Engineer: What does this site ask of a binder? Here are the sequences, numbered sequentially along each chain.
Target, a bacterial Rieske domain-containing protein: MSVQFPLTNLLPNRGVAALLPGDVQVAVFRTSDDRVYALSNIDPFSRAAVMSRGIVGDRDGVPVAVSPMHKNAFDLRTGVCVDDPEVSLAVFPVRVDAGMVMVGAP
Starting design, a nanobody: EVQLQESGGGLVQAGGSLRLSCAASGRTSSISRTGWFRQAPGKEREFVAEIGWNGGKTYYADSVKGRFTISRDNAKNTVYLQMNSLKPEDTAVYYCAAKALFSKEYDYWGQGTQVTVSS

Folding the sequences together gives this model.
């Protein structure tokens, strides 16, 4: 249960949306050190599918995605909101193989 | 290590205004939310206002809502509390406090600044 797309579609410090089977929307991010991360595309505060448009950044060594709606920051590794640790985004498996980003399957 | 320093307190007549500042120094990237508390003589410390690290969601105690405004200037690592329509019951020591990333508790505290509102 997975989707794949070329890494060239995902610029450094950017996010893209991907749709897994079952209408599961995932935001896939690439950090400047070329690591990739996948979180739910649904902002848990606004319920809008906007996380892929978020800003990729760093908070005290923690790689984060910042939602465009309410500017909440989420740890890219764990999905946990740095400002409200009781709130988190679902984390999805993701890897890069032979220039392809592969989302959703271990 | 994070240090917080309040300023802007003083004596003011009822109906007047003051603006408090809370300047953060040290490892300021480790701060998430910043807020203000106050403590009057013989009373427990009470929450006044809170603001997110990026100027996001704000929250106010009912007793100050509509009169006080919290804001921040990220370039200066400073949080402000604009206090309007001051009343004698606003007289207190005002403390700046901040939460670390991922913390539910206020981990850092300033020394406090006195606000005195005369009738």
């Amino acid at each position: 249960m997975s989707v794949q797309f070329p890494l060239t579609n995902l610029l450094p410090n950017r996010g893209v949306a991907a749709l897994l089977p079952g209408d599961v929307q995932v935001a896939v991010f690439r950090t400047s050190d070329d690591r990739v991360y996948a979180l739910s595309n649904i902002d848990p505060f606004s319920r809008a599918a906007v996380m892929s448009r978020g800003i990729v950044g760093d908070r005290d060594g923690v790689p984060v995605a910042v939602s465009p709606m309410h500017k909440n920051a989420f740890d890219l590794r764990t999905g946990v909101c740095v400002d409200d640790p009781e709130v988190s985004l679902a984390v999805f498996p993701v890897r890069v193989d032979a220039g392809m980003v592969m989302v959703g399957a271990p | 290590e994070v240090q917080l320093q309040e300023s802007g307190g003083g004596l003011v007549q009822a109906g007047g205004s003051l603006r408090l500042s809370c300047a953060a120094s040290g490892r300021t990237s480790s701060i998430s939310r910043t807020g203000w508390f106050r403590q009057a003589p013989g009373k427990e410390r009470e929450f006044v206002a809170e603001i997110g690290w990026n100027g996001g969601k704000t929250y106010y105690a009912d007793s100050v809502k509509g009169r006080f405004t919290i804001s921040r200037d990220n370039a200066k690592n400073t949080v402000y509390l604009q206090m309007n329509s001051l009343k004698p019951e606003d007289t207190a020591v005002y403390y700046c406090a901040a939460k670390a990333l991922f913390s539910k508790e206020y981990d850092y505290w300033g020394q406090g600044t006195q606000v005195t509102v005369s009738s």

Analyst: It asks for two kinds of chemistry at once. The target offers a greasy patch, with Val62, Val80 and Val82 near Cys81, but acids crowd around it: Asp60, Asp75, Asp83, Asp84 and Glu86. Arg59 and Lys71 add positive charge. A binder has to fill the patch while answering charges of both signs. In the starting design, CDR3 covers the patch with Phe102 and Leu101, and its Lys104 pairs with the target's Glu86. CDR1 faces Asp60 and Asp83, with Arg27 in a salt bridge to Asp60. CDR2 rests Trp53 on Arg59 and Asn54 on Lys71. All of this is computed: the poses and the verdicts alike are in silico predictions, resting on a model's score for the interface, and nothing here is measured.

Engineer: Take the starting design as the baseline, then. Its Phe102, in CDR3, packs on the target's Val62, Asp75, Val80, Cys81 and Val82, and its backbone hydrogen-bonds with that of Val82. What does F102W do?

Analyst: The modelled interaction gets much weaker, so the baseline keeps Phe102. The model finds no trustworthy pose for the Trp102 version, which leaves no new contacts to read. Trp is aromatic like Phe but larger, and may be too bulky for this spot.

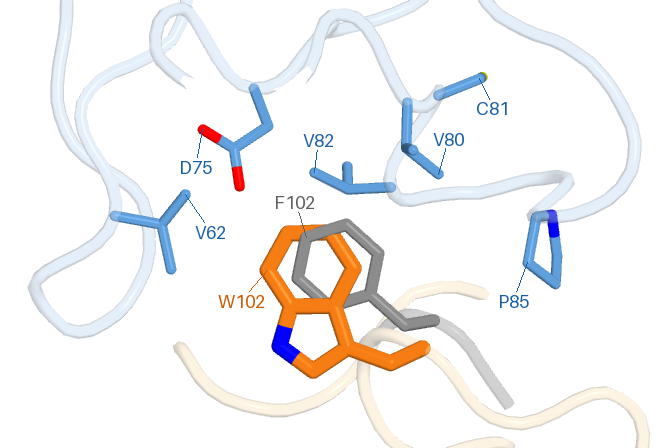
F102W laid onto the earlier design's pose, with the old side chain gray, the new one orange and the target's Val62, Asp75, Val80, Cys81, Val82 and Pro85 blue. Each close-up shows one of several predicted models, with close polar atoms joined by dashes; the discussion ignores those that don't recur across predictions.

Engineer: In CDR2, Trp53 packs on the target's Arg59. Suppose it becomes another aromatic residue, W53Y?

Analyst: Predicted affinity is higher, and Tyr53 joins the baseline. The new side chain still packs on Arg59. Elsewhere the contacts thin a little: Leu101 no longer packs on Val82, nor Phe102 on Cys81. The contact list therefore doesn't explain the gain. A somewhat smaller ring may simply sit better against Arg59.

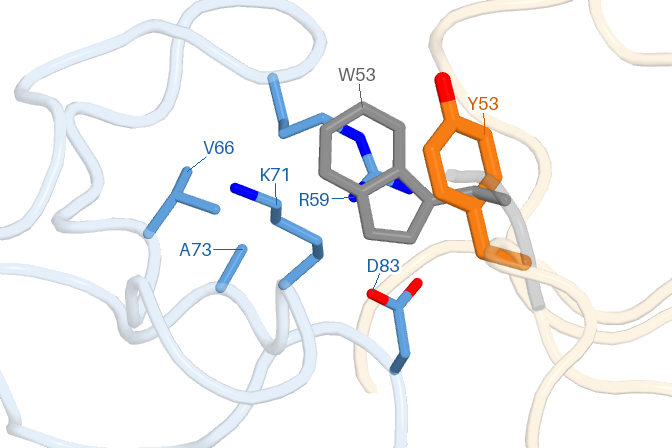
W53Y in CDR2, with the target's Arg59, Val66, Lys71, Ala73 and Asp83.

Engineer: Ser29 in CDR1 packs on the target's Asp60 and hydrogen-bonds to it. What happens with S29D?

Analyst: This replacement is strongly disfavored by the calculation, and Ser29 stays. No dependable pose comes out for Asp29. The likely reason is charge: an acid here would face the acid of Asp60, where Ser is neutral and can hydrogen-bond.

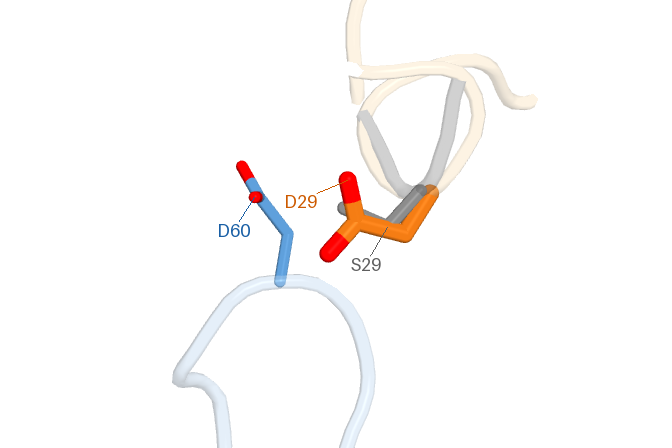
S29D laid onto the earlier design's pose, with the target's Asp60.

Engineer: Back to CDR3, with a paired design: F102L and S103A. Phe102 still fills the valine patch and keeps its backbone pairing with Val82, while Ser103 only grazes the target's Pro85.

Analyst: The modelled interface deteriorates badly, and the pair is dropped. Neither new residue can be placed with confidence. Losing the aromatic ring from the patch is the more probable cause, given how little Ser103 touches, but the two replacements came together and this design can't separate them.

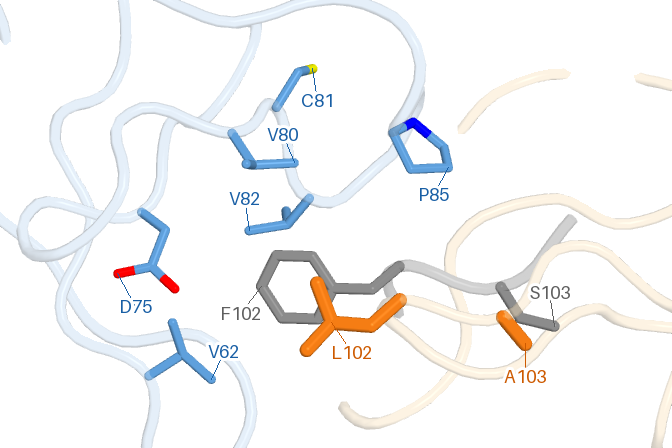
F102L and S103A laid onto the earlier design's pose, with the target's Val62, Asp75, Val80, Cys81, Val82 and Pro85.

Engineer: Asn54 in CDR2 packs on the target's Lys71, and its side chain hydrogen-bonds to that residue's backbone. Does N54S give too much away?

Analyst: Not by this prediction: the modelled interaction gets stronger, and Ser54 enters the baseline. Yet Ser54 makes only marginal contact with His70 and Lys71, and the hydrogen bond is gone. The contacts don't account for the improvement. Perhaps a smaller polar residue is easier to accommodate here.

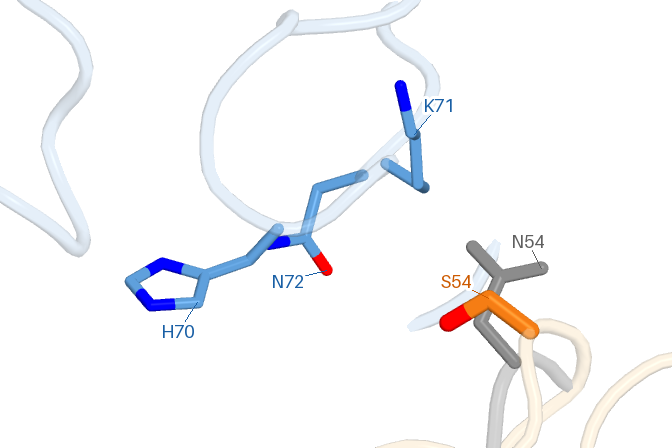
N54S in CDR2, with the target's His70, Lys71 and Asn72.

Engineer: Next, S30R in CDR1 together with G56F in CDR2. Ser30 has only a slight contact with the target's Asp60, and Gly56 has no steady contact at all.

Analyst: The pair is favored by the calculation, and both replacements are carried forward. Arg30 now packs on Asp60, and Phe56 packs on His70. In exchange, Arg27 stops packing on Asp60, and Ile31 loses its backbone hydrogen bond to Arg59. Positive charge beside an acid and an aromatic ring in an empty spot are both plausible sources of the gain, but this design doesn't show how much each contributes.

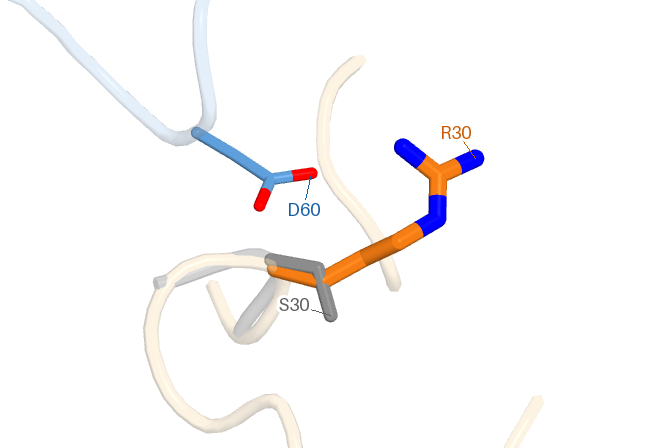
S30R in CDR1, with the target's Asp60.

Engineer: Tyr53 rests on the target's Arg59. What if the ring gives way to proline, Y53P?

Analyst: Predicted affinity is far lower, so Tyr53 remains. The Pro53 version yields no reliable pose. Proline is smaller and not aromatic, so it probably can't replace the ring that packs on Arg59.

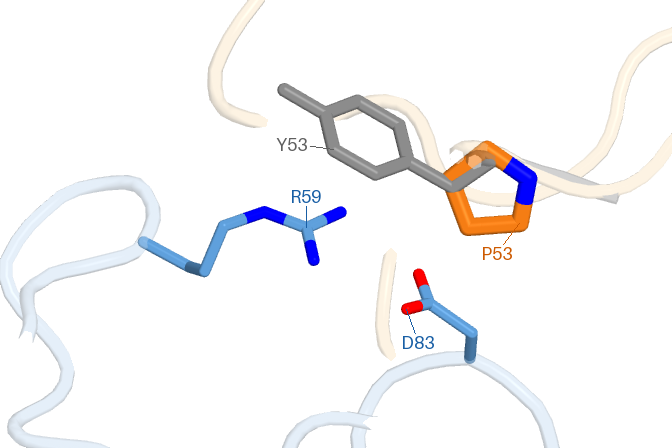
Y53P laid onto the earlier design's pose, with the target's Arg59 and Asp83.

Engineer: Now three replacements at once: R27E and I31D in CDR1, and S103Y in CDR3. Arg27 holds a salt bridge with the target's Asp60, Ile31 lightly touches Arg59, and Ser103 lightly touches Pro85.

Analyst: The modelled interface collapses, and the baseline is unchanged. None of the three new residues has a pose worth interpreting. R27E swaps a partner of Asp60 for a like charge, which likely hurts, but the blame can't be divided among the three.

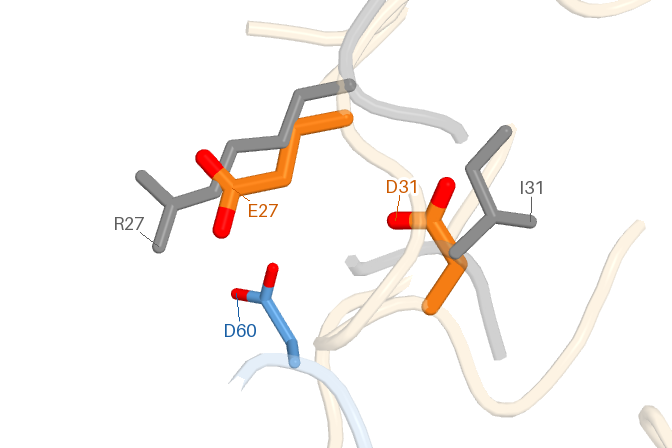
I31D and R27E laid onto the earlier design's pose, with the target's Asp60.

Engineer: S29D was tried before Ser54, Arg30 and Phe56 were in place. Ser29 still packs on and hydrogen-bonds to the target's Asp60. Does the new setting change the answer?

Analyst: It doesn't. The calculation again disfavors Asp29 by a wide margin, again without a convincing pose, and Ser29 is retained. Even with Arg30 next door, a second acid near Asp60 appears to be unwelcome.

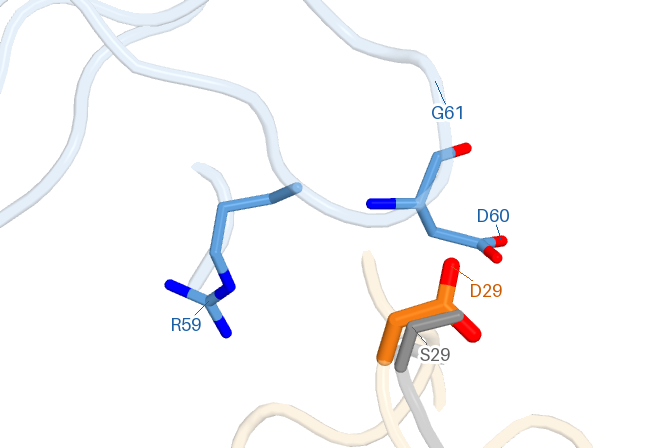
S29D laid onto the earlier design's pose, with the target's Arg59, Asp60 and Gly61.

Engineer: Y53F keeps the ring at position 53 and removes only the hydroxyl. Tyr53 is still packed on the target's Arg59. Is the hydroxyl important?

Analyst: Apparently not much. Predicted affinity is about the same, and the baseline keeps Tyr53. Phe53 packs on Arg59 just as Tyr53 does, which suggests that the ring matters more here than its polar group.

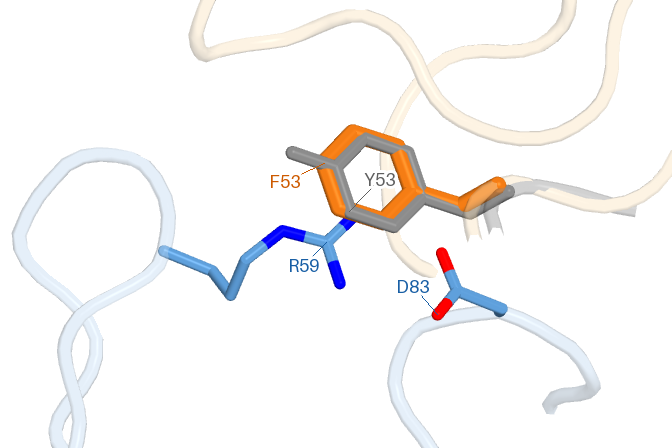
Y53F in CDR2, with the target's Arg59 and Asp83.

Engineer: Another triple: R30I in CDR1, with A100L and F102G in CDR3. Arg30 packs on the target's Asp60, Ala100 has no steady contact, and Phe102 fills the patch around Val62, Val80 and Val82.

Analyst: The modelled interaction becomes much weaker, and all three are set aside. The model can't place the new residues securely. The design removes a positive charge near Asp60 and the whole side chain at 102, and either loss could be costly; their shares remain unknown.

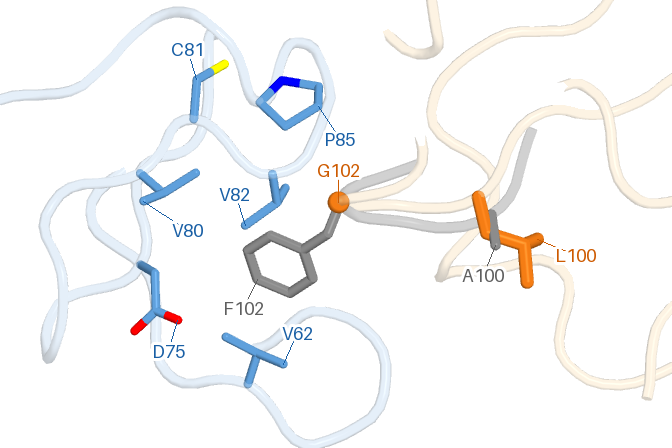
F102G and A100L laid onto the earlier design's pose, with the target's Val62, Asp75, Val80, Cys81, Val82 and Pro85.

Engineer: Ser54 sits lightly against the target's His70 and Lys71. Could a longer, charged side chain do more there, as in S54K?

Analyst: The calculation says no, and emphatically: the predicted interface is far worse, and Ser54 stays. Lys54 has no pose that can be trusted. Like charges are the simplest explanation, since the new lysine would come near the target's own Lys71.

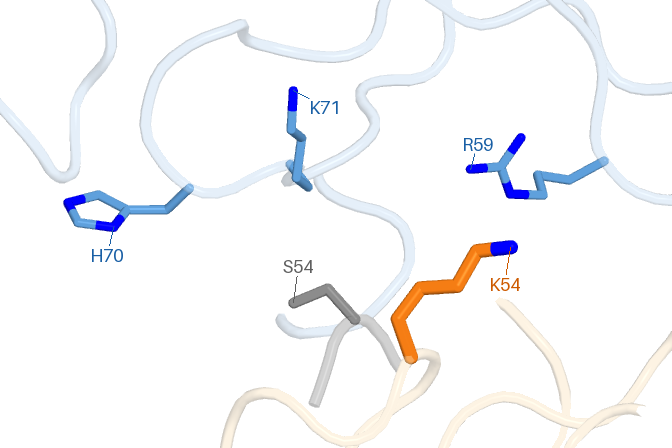
S54K in CDR2, with the target's Arg59, His70 and Lys71.

Engineer: G52W in CDR2 comes with S103A and D107A in CDR3. Gly52 and Asp107 have no steady contact with the target, and Ser103 barely meets Pro85.

Analyst: The modelled interface improves, and all three join the baseline. Trp52 packs on the target's Phe45, Asn72, Asp83 and Asp84. Ala103 still just brushes Pro85, and Ala107 touches nothing steadily. In CDR1, Ser29 gains a backbone hydrogen bond to Arg59 and a side-chain one to the backbone of Asp60, and Ile31 regains its backbone bond to Arg59; Ser32 loses its hydrogen bond to Asp83. The large aromatic surface of Trp52 is the likeliest source of the gain, though no design tests it alone.

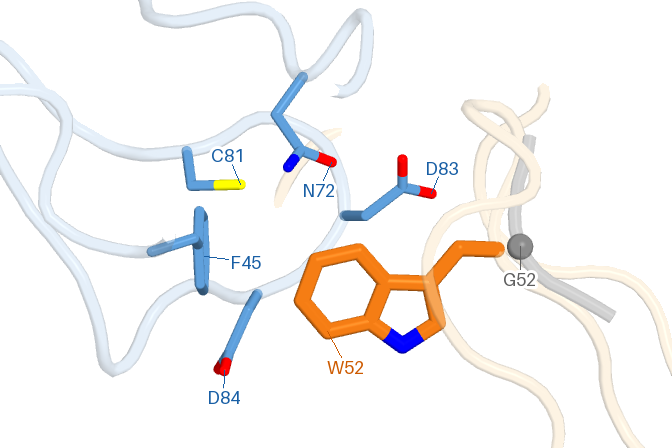
G52W in CDR2, with the target's Phe45, Asn72, Cys81, Asp83 and Asp84.

Engineer: With Trp52 in place, is Phe102 still needed? It packs on the target's Val62, Asp75, Val80, Cys81 and Val82, and F102I would keep that spot greasy.

Analyst: Greasy isn't enough, it seems. Predicted affinity falls sharply, no sound pose emerges for Ile102, and Phe102 is kept. Ile is hydrophobic but lacks an aromatic ring, so the patch probably needs the ring's size and shape.

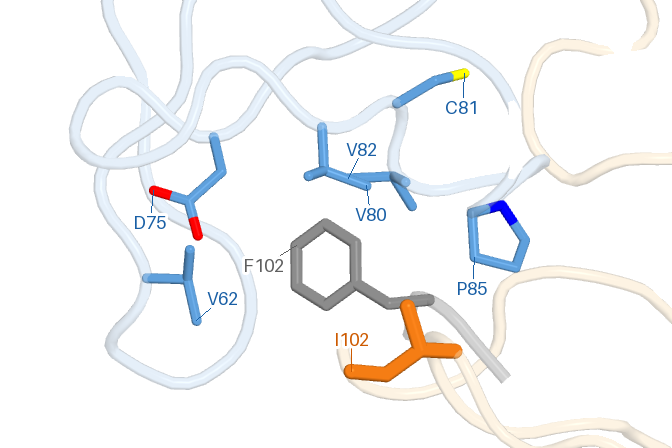
F102I laid onto the earlier design's pose, with the target's Val62, Asp75, Val80, Cys81, Val82 and Pro85.

Engineer: Next, S54N and F56G together. Ser54 now packs on and hydrogen-bonds to the target's Asn72, with a backbone hydrogen bond to Asp83. Phe56 packs on Phe45, His70 and Asn72.

Analyst: The pair is heavily disfavored by the calculation, and the baseline holds. Neither Asn54 nor Gly56 gets a pose to rely on. F56G removes a whole aromatic side chain from the interface, a likely cost, but the effect of S54N isn't separated from it.

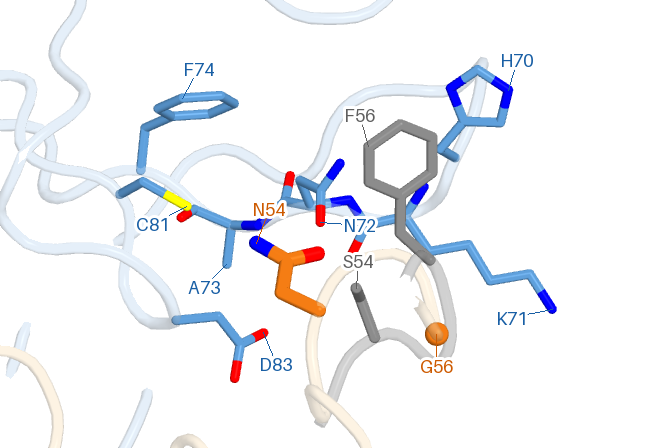
S54N and F56G laid onto the earlier design's pose, with the target's His70, Lys71, Asn72, Ala73, Phe74, Cys81 and Asp83.

Engineer: Then consider position 56 by itself: F56A, against the same packing on the target's Phe45, His70 and Asn72.

Analyst: The modelled interaction gets weaker, though not drastically, and Phe56 stays. Ala56 only skims His70 and Asn72. The binder's Lys57 moves onto Phe45, while Arg33 stops packing on Asp83. The small side chain probably can't make up for the lost aromatic surface.

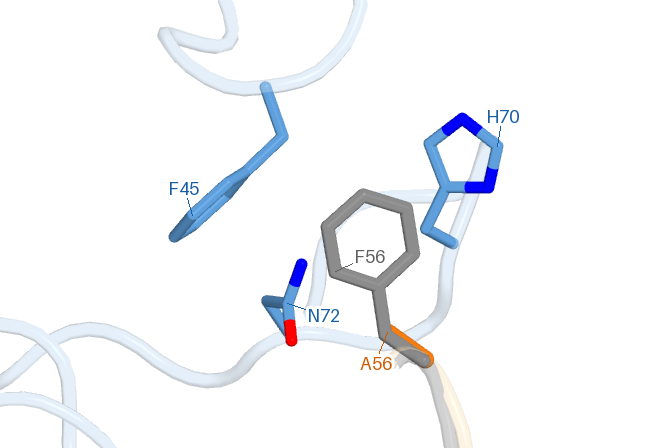
F56A in CDR2, with the target's Phe45, His70 and Asn72.

Engineer: Which sequence stands as the best overall?

Analyst: The baseline as it stood after G52W, S103A and D107A, which also carries S30R, W53Y, N54S and G56F. Its predicted affinity is far higher than the starting design's, and its modelled interface is confident.
Best design: EVQLQESGGGLVQAGGSLRLSCAASGRTSRISRTGWFRQAPGKEREFVAEIWYSGFKTYYADSVKGRFTISRDNAKNTVYLQMNSLKPEDTAVYYCAAKALFAKEYAYWGQGTQVTVSS

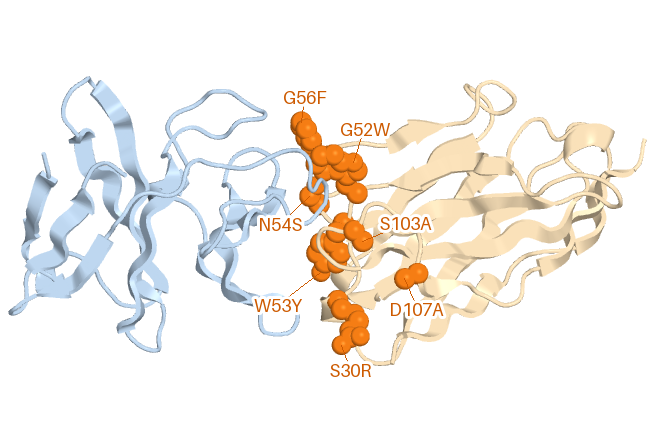
The whole final complex, target pale blue and binder pale orange, with the side chains that differ from the start as orange spheres.

Engineer: So what does this target want from a binder?

Analyst: The predictions favor an aromatic anchor in CDR3: Phe102 on the valine patch. Trp and Ile each fail there alone, and Leu and Gly fail in company. In CDR2 they favor an aromatic ring at 53 against the target's Arg59, with Tyr and Phe about equal, Trp weaker and Pro poor. They also favor Phe at 56, where Ala is weaker, and probably Trp at 52, though it arrived with other replacements. Between these rings, position 54 suits small, polar Ser; Asn is weaker in the one direct comparison, and Lys is much worse.

In CDR1, the theme is Asp60. Ser29 should stay neutral, since Asp fails there twice. Positive charge at 27 and 30 fits the final contacts, where both arginines form salt bridges with Asp60, but neither position was tested alone. Arg33, near Asp83 and Asp84, and Lys104, paired with Glu86, look useful too, though neither was ever varied. What to avoid, on these predictions, is an acid facing Asp60, a lysine beside Lys71, and the loss of the aromatic side chains at 53, 56 and 102.